The starting design is a nanobody against a DUF302 domain-containing protein from Acidithiobacillus.

Target: MNDKNVRGLQQWVSSIGPDVLVTRMEAQLEKSRFTLFGRIDHAHAARSAGLFLPFCTVLIFGRPSGGTELMRVFPTLAIDLPSKILVYQREADVSVVAFTDLSYTVERHGLQGDRLLAQVDAFDREVHTIISTVLTDSG

Starting design: QVQLQESGGGLVQPGGSLRLSCAASGSISSIKMMGWYRQPPGKQREWVATILSWGFKTYADSVKGRFAISRDNAKNTVYLQMNDLKPEDTAVYYCNANTNLDLSWGQGTQVTVSS

Here is the predicted structure of the unmutated complex.
Amino acid sequence: MNDKNVRGLQQWVSSIGPDVLVTRMEAQLEKSRFTLFGRIDHAHAARSAGLFLPFCTVLIFGRPSGGTELMRVFPTLAIDLPSKILVYQREADVSVVAFTDLSYTVERHGLQGDRLLAQVDAFDREVHTIISTVLTDSG
Amino acid sequence: QVQLQESGGGLVQPGGSLRLSCAASGSISSIKMMGWYRQPPGKQREWVATILSWGFKTYADSVKGRFAISRDNAKNTVYLQMNDLKPEDTAVYYCNANTNLDLSWGQGTQVTVSS
Repeated sequence: MNDKNVRGLQQWVSSIGPDVLVTRMEAQLEKSRFTLFGRIDHAHAARSAGLFLPFCTVLIFGRPSGGTELMRVFPTLAIDLPSKILVYQREADVSVVAFTDLSYTVERHGLQGDRLLAQVDAFDREVHTIISTVLTDSG
Repeated sequence: QVQLQESGGGLVQPGGSLRLSCAASGSISSIKMMGWYRQPPGKQREWVATILSWGFKTYADSVKGRFAISRDNAKNTVYLQMNDLKPEDTAVYYCNANTNLDLSWGQGTQVTVSS
């Protein structure tokens, strides 16, 4: 298996099944008052094309108020928003949750400013907390 | 890879206290979270407490107010202070660590709360 880090991408390894992780993640995002804009089921899309891909689902989520505030400052951020969480099966009995920190994304677009970066950092910590909650099976 | 070593388990009377330690070694710079789990006799392993790299802490409802998780960054060690212990807290206690690449578990330490 390729164990390489991906720049800006946070990853969490789990023995919990990826379908269970998605279900818990959706519930926890809703409890935290995030909007779930949709999901992309890449494994299903692959099967529809006659191909095989192990479990691989992207959850698309955010708070429109937060996203709109950022996009007013840097409209180019719209290509990278809303935020996304990936859940995929890396191996039998090995699932991964992945999230690109918003701080990485906004710096890529040249966003600066202590107050705005602090708000972005707080958002990233909130998402990390949600992910850690899903991984601890408290649900 | 991260290696984890638990210690501090033992036999204690109801109402007593124990402090568990989990020392981390190896590729420790990327640990994002550490946690404590327990497996009571004849039951599935259950989550007890988690500490994130910036110090945010969470607890299972069954241990809130009695247990406290903490971290000593200089020693790369996470602790579980267990107070007001009850027979229901009898279990093998495991720590784990999640990095960007791995989920690592310790071997466990036995805690027995005898009436």

Every structure and binding effect described here is computed, not measured. Numbering is sequential along each chain and follows no antibody scheme.

The binder's CDR1 residues Lys32 and Met33 rest on a target strand at Trp12. In CDR2, Leu52, Trp54 and Phe56 cover the target's helical surface from Arg125 to Ser132, while framework Trp47 meets target Thr136. CDR3 hydrogen-bonds to the strand's backbone and reaches a nearby loop. This design is our first lead.

Is the K32R/T50E/N100L mutant predicted to bind less or more avidly than the current lead?

Prediction: Far less avidly, with no reliable pose. Binder Lys32 and Asn100 had both hydrogen-bonded to target Gln11's backbone, while Thr50 only grazed the target. Leucine cannot make asparagine's side-chain hydrogen bonds, but no single replacement can be blamed.

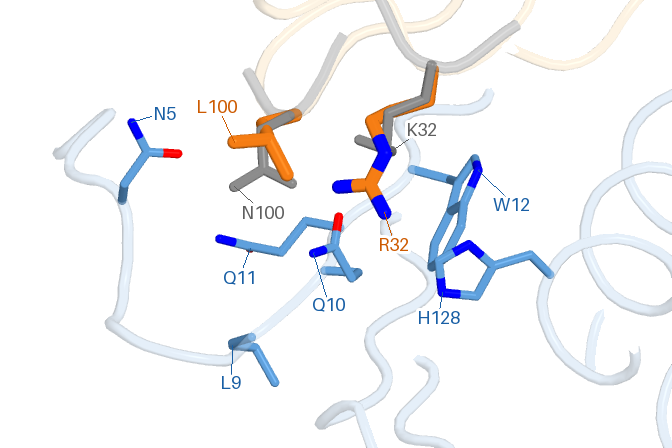
N100L and K32R overlaid on the earlier pose, with old side chains gray, new ones orange, and target residues including Asn5, Gln11 and Trp12 blue. Only one of the repeated predictions is pictured each time, with dashes for its possible hydrogen bonds; only those that persist from model to model count as bonds in the text.

Were the binder to carry M33S, L52Y and L101R, how would it fare?

Prediction: Likely much worse than the current lead, and it cannot be placed confidently. Binder Met33 had touched target Trp12 and Ser132, Leu52 the helix, and Leu101 target Lys4. Lost packing, crowding and charge repulsion are all possible causes.

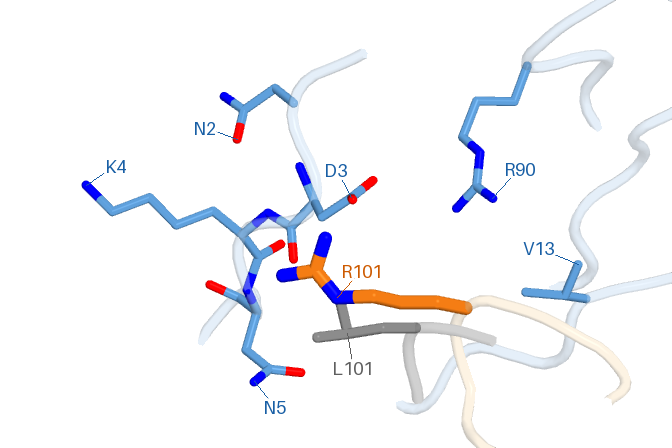
L101R overlaid on the earlier pose, near target Asp3, Lys4, Asn5 and Arg90.

What happens to modelled affinity when W54F is introduced?

Prediction: It rises, and this mutant becomes the current lead. Binder Phe54 lies against target Arg125 and His128, as tryptophan did. The smaller ring may fit better, though the unchanged contacts do not establish why.

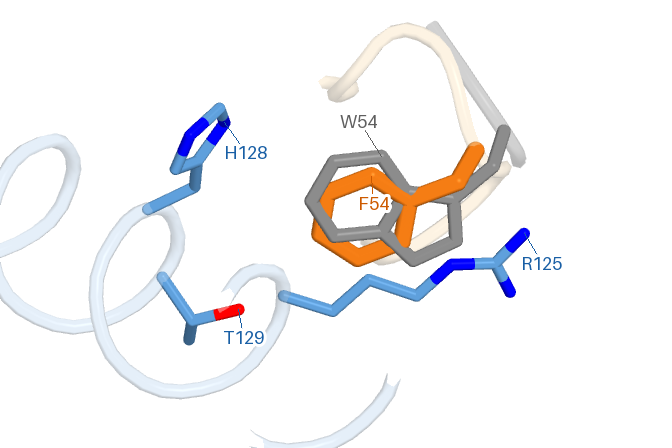
W54F beside target Arg125, His128 and Thr129.

What is the expected affinity change for K32T?

Prediction: A decrease. Binder Lys32 lay against target Gln10 and Trp12 and bonded to Gln11's backbone, whereas threonine offers only a hydrogen bond to Trp12. It is probably too short to cover this stretch of strand.

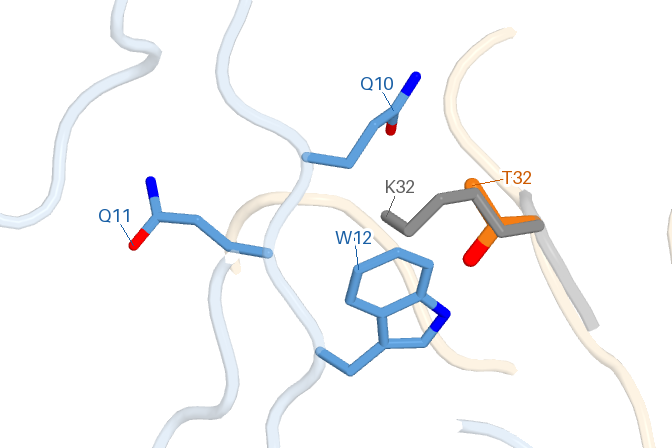
K32T beside target Gln10, Gln11 and Trp12.

Is computed complex formation favoured or disfavoured by F54D?

Prediction: Strongly disfavoured, and no dependable pose emerges. Aspartate might seem a natural partner for target Arg125, but the result suggests that Arg125 and His128 need a broad ring to lean on more than a small negative charge.

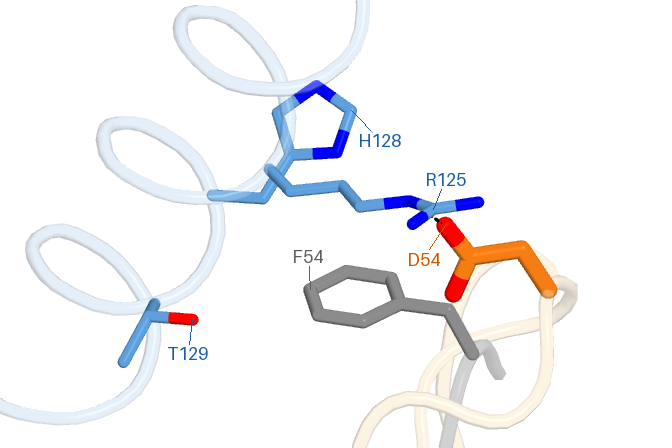
F54D with target Arg125, His128 and Thr129.

Is L52H bad news for predicted binding?

Prediction: Yes, very bad news, with the binder's placement left uncertain. Its Leu52 nestled against target Thr129 and Ser132. A flat, polar histidine probably suits this helical patch less well than a branched hydrocarbon.

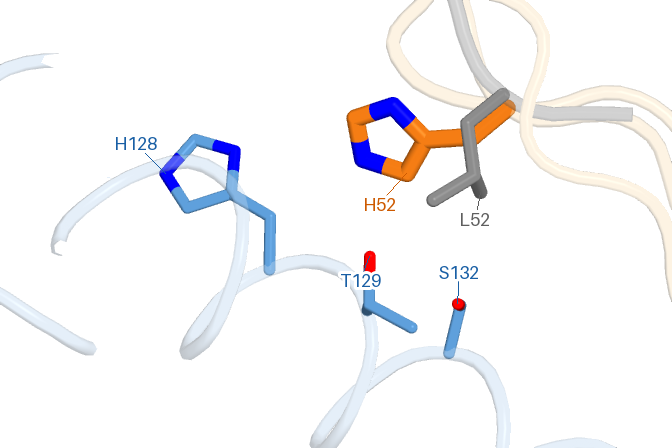
L52H with target His128, Thr129 and Ser132.

Is the K32Y mutant expected to bind less or more avidly than the current lead?

Prediction: More avidly, so K32Y joins W54F. Tyrosine keeps the packing against target Gln10 and Trp12, though lysine's hydrogen bond to Gln11 is absent. Meanwhile, binder Leu101 gains packing and a backbone-to-backbone hydrogen bond with target Gln11, suggesting that the ring helps CDR3 settle along the strand.

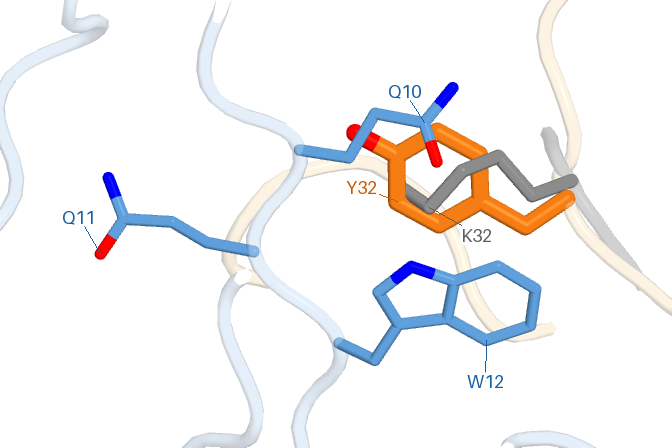
K32Y beside target Gln10, Gln11 and Trp12.

How would a binder carrying Y32V, F54D and N98F fare against the target?

Prediction: Likely far worse than the current lead, without a credible pose. Two contacting rings disappear, along with binder Asn98, which touched target Trp12 and bonded to Val13's backbone. F54D was already damaging alone and may suffice to explain the result.

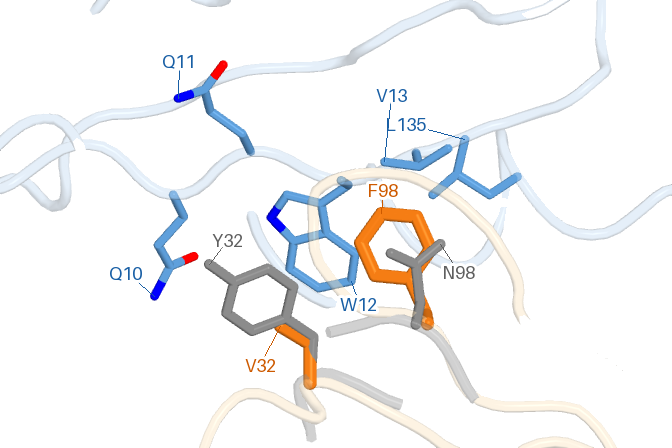
N98F and Y32V overlaid on the earlier pose, near target Gln10, Trp12 and Val13.

What happens to computed affinity with Y32F?

Prediction: It falls. Without its hydroxyl, the ring keeps target Trp12 but trades Gln10 for His128, and binder Met33 loses contact with Trp12. The hydroxyl may help orient the ring along the strand.

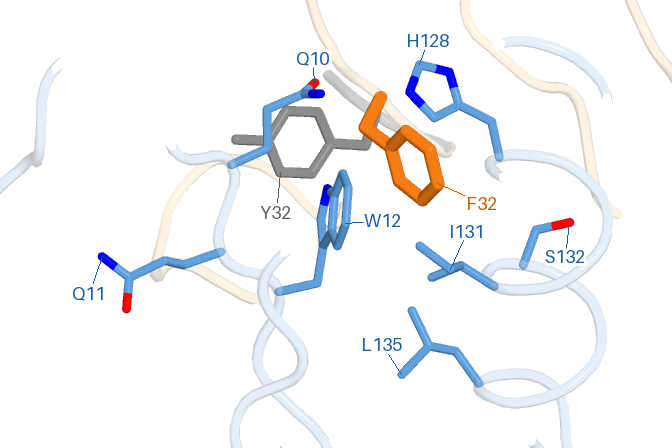
Y32F among target Gln10, Trp12 and His128.

What affinity change is expected for T99Q?

Prediction: A large decrease. Both residues at this CDR3 position merely brush target Gln11, yet binder Asn100 and Leu101 lose their hydrogen bonds to its backbone. The longer, unbranched glutamine may reshape the loop, and new packing elsewhere against target His128 and Val13 does not compensate.

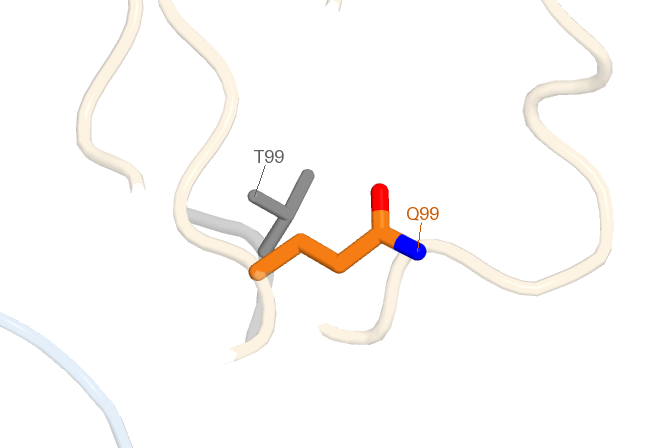
T99Q, with no target residue close enough to be drawn.

Does L103E favour or disfavour modelled complex formation?

Prediction: Neither, to any real degree, so the current lead stays. Binder Leu103 rested on target Val13, which glutamate hardly reaches, and binder Asn98 loses its packing against target Trp12. These contacts appear dispensable here.

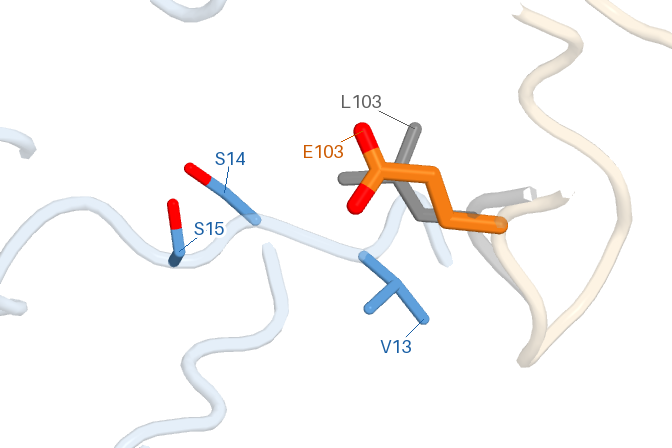
L103E near target Val13, Ser14 and Ser15.

Would L101H be bad news for predicted binding?

Prediction: Yes, by a wide margin. Binder Leu101 fitted among target Asp3, Lys4, Asn5 and Gln11. Histidine still touches Lys4 and Gln11 and keeps the backbone's bond to target Arg90, but exchanges the backbone-to-backbone bond with Gln11 for a different hydrogen bond. Leucine's shape probably seats CDR3 better.

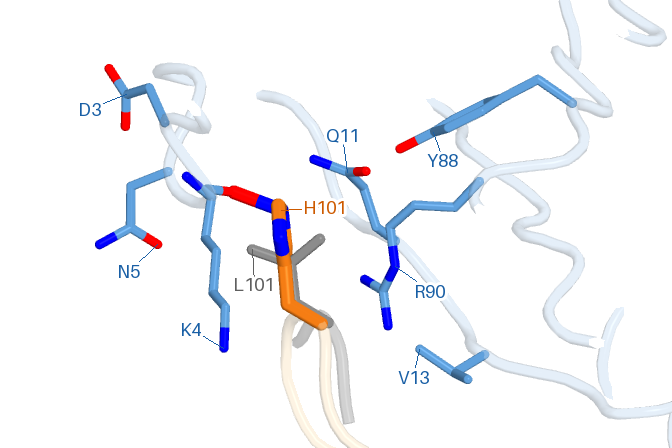
L101H among target Asp3, Lys4, Asn5, Gln11 and Arg90.

Is the L52Y mutant predicted to bind less or more avidly than the current lead?

Prediction: Much less avidly, with no trustworthy placement. Like histidine, tyrosine brings a rigid ring with a polar group to where leucine met target Thr129 and Ser132, and space there may be tight. This could also account for the earlier triple mutant containing L52Y.

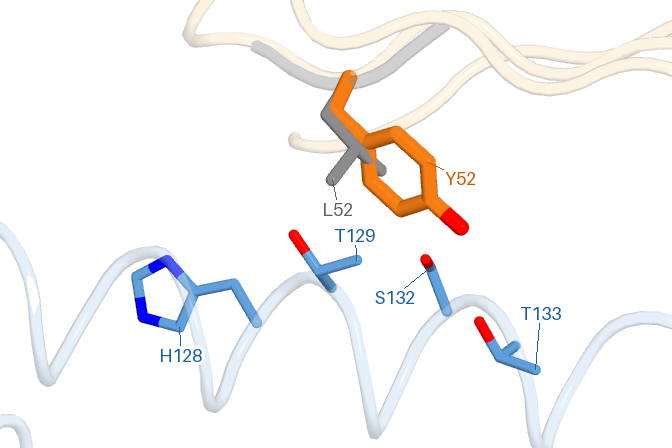
L52Y overlaid on the earlier pose, near target His128, Thr129 and Ser132.

Were the binder to carry F56H, how would it fare?

Prediction: Likely better than the current lead, and the replacement is kept. Binder His56 rests against target Thr129, just as phenylalanine did. A polar ring may suit threonine's hydroxyl, but no new hydrogen bond appears to explain the gain.

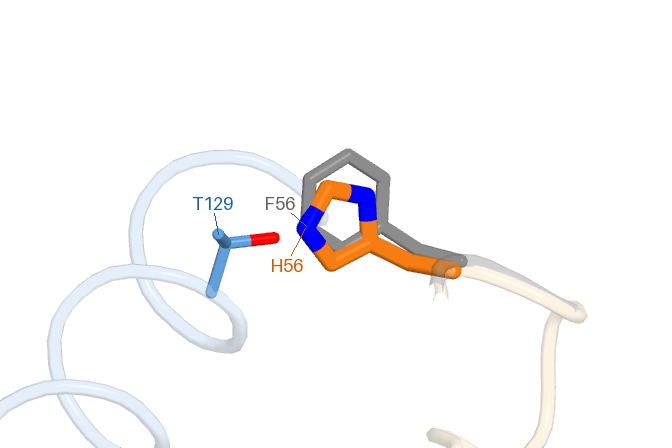
F56H beside target Thr129.

What happens to modelled affinity when M33F, D102Y and L103E arrive together?

Prediction: It rises, and all three are carried forward. Binder Phe33 covers target Trp12, Ser132, Leu135 and Thr136, as methionine did by this stage, while binder Tyr102 and Glu103 only skim target Val13. Binder Leu52 gains target His128, and binder Leu101 shifts from target Asp3 towards Asn5. Aromatic packing by Phe33 is a plausible cause, but its effect is not isolated.

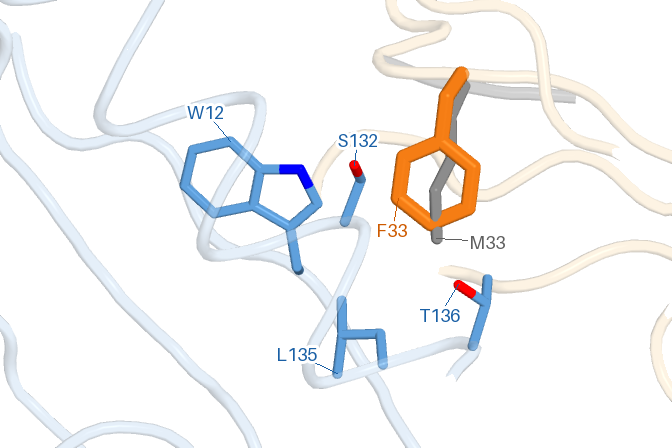
M33F among target Trp12, Ser132, Leu135 and Thr136.

What is the expected affinity change for E103W?

Prediction: A large decrease, with no reliable pose. Binder Glu103 scarcely met target Val13, so lost contacts explain little. Since leucine and glutamate are both tolerated, tryptophan's bulk may disturb CDR3.

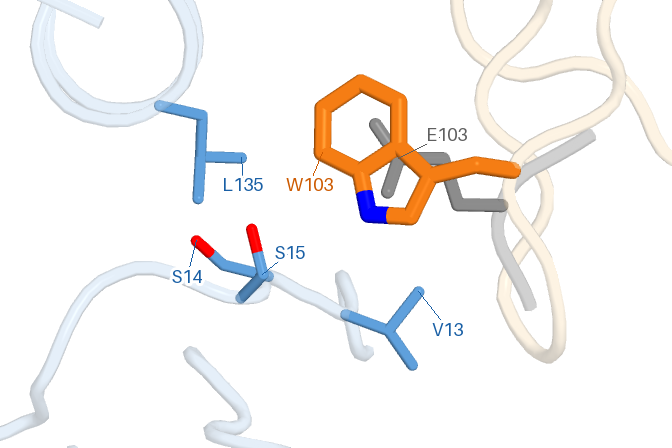
E103W near target Val13, Ser14, Ser15 and Leu135.

The best design carries K32Y, M33F, W54F, F56H, D102Y and L103E. It is predicted to bind far better than the start, through a confidently modelled interface.

Final design: QVQLQESGGGLVQPGGSLRLSCAASGSISSIYFMGWYRQPPGKQREWVATILSFGHKTYADSVKGRFAISRDNAKNTVYLQMNDLKPEDTAVYYCNANTNLYESWGQGTQVTVSS

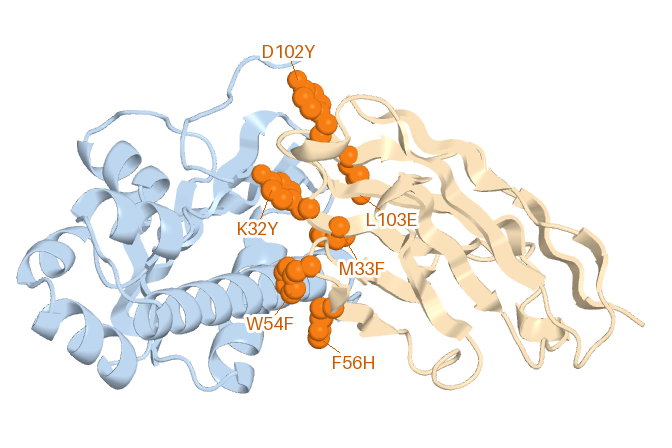
The final complex, with the target pale blue, the binder pale orange and side chains that differ from the start as orange spheres.

The predictions favour a binder that holds both strand and helix. Along the strand, they prefer tyrosine at binder position 32, covering target Gln10 to Trp12 and, in the final model, bonding to Gln11's backbone. A hydrophobic residue at binder position 33 bridges to the helix, while CDR3's Asn98, Asn100 and Leu101 hydrogen-bond to the strand's backbone, apparently supported by Thr99. Against the helix, they favour leucine at binder position 52, phenylalanine at 54 and histidine at 56, alongside the unvaried Trp47.

In the binder, the predictions argue against threonine or phenylalanine at 32, polar rings at 52 or 101, and aspartate at 54. They also disfavour glutamine at 99 and tryptophan at 103, so even positions with little target contact need care.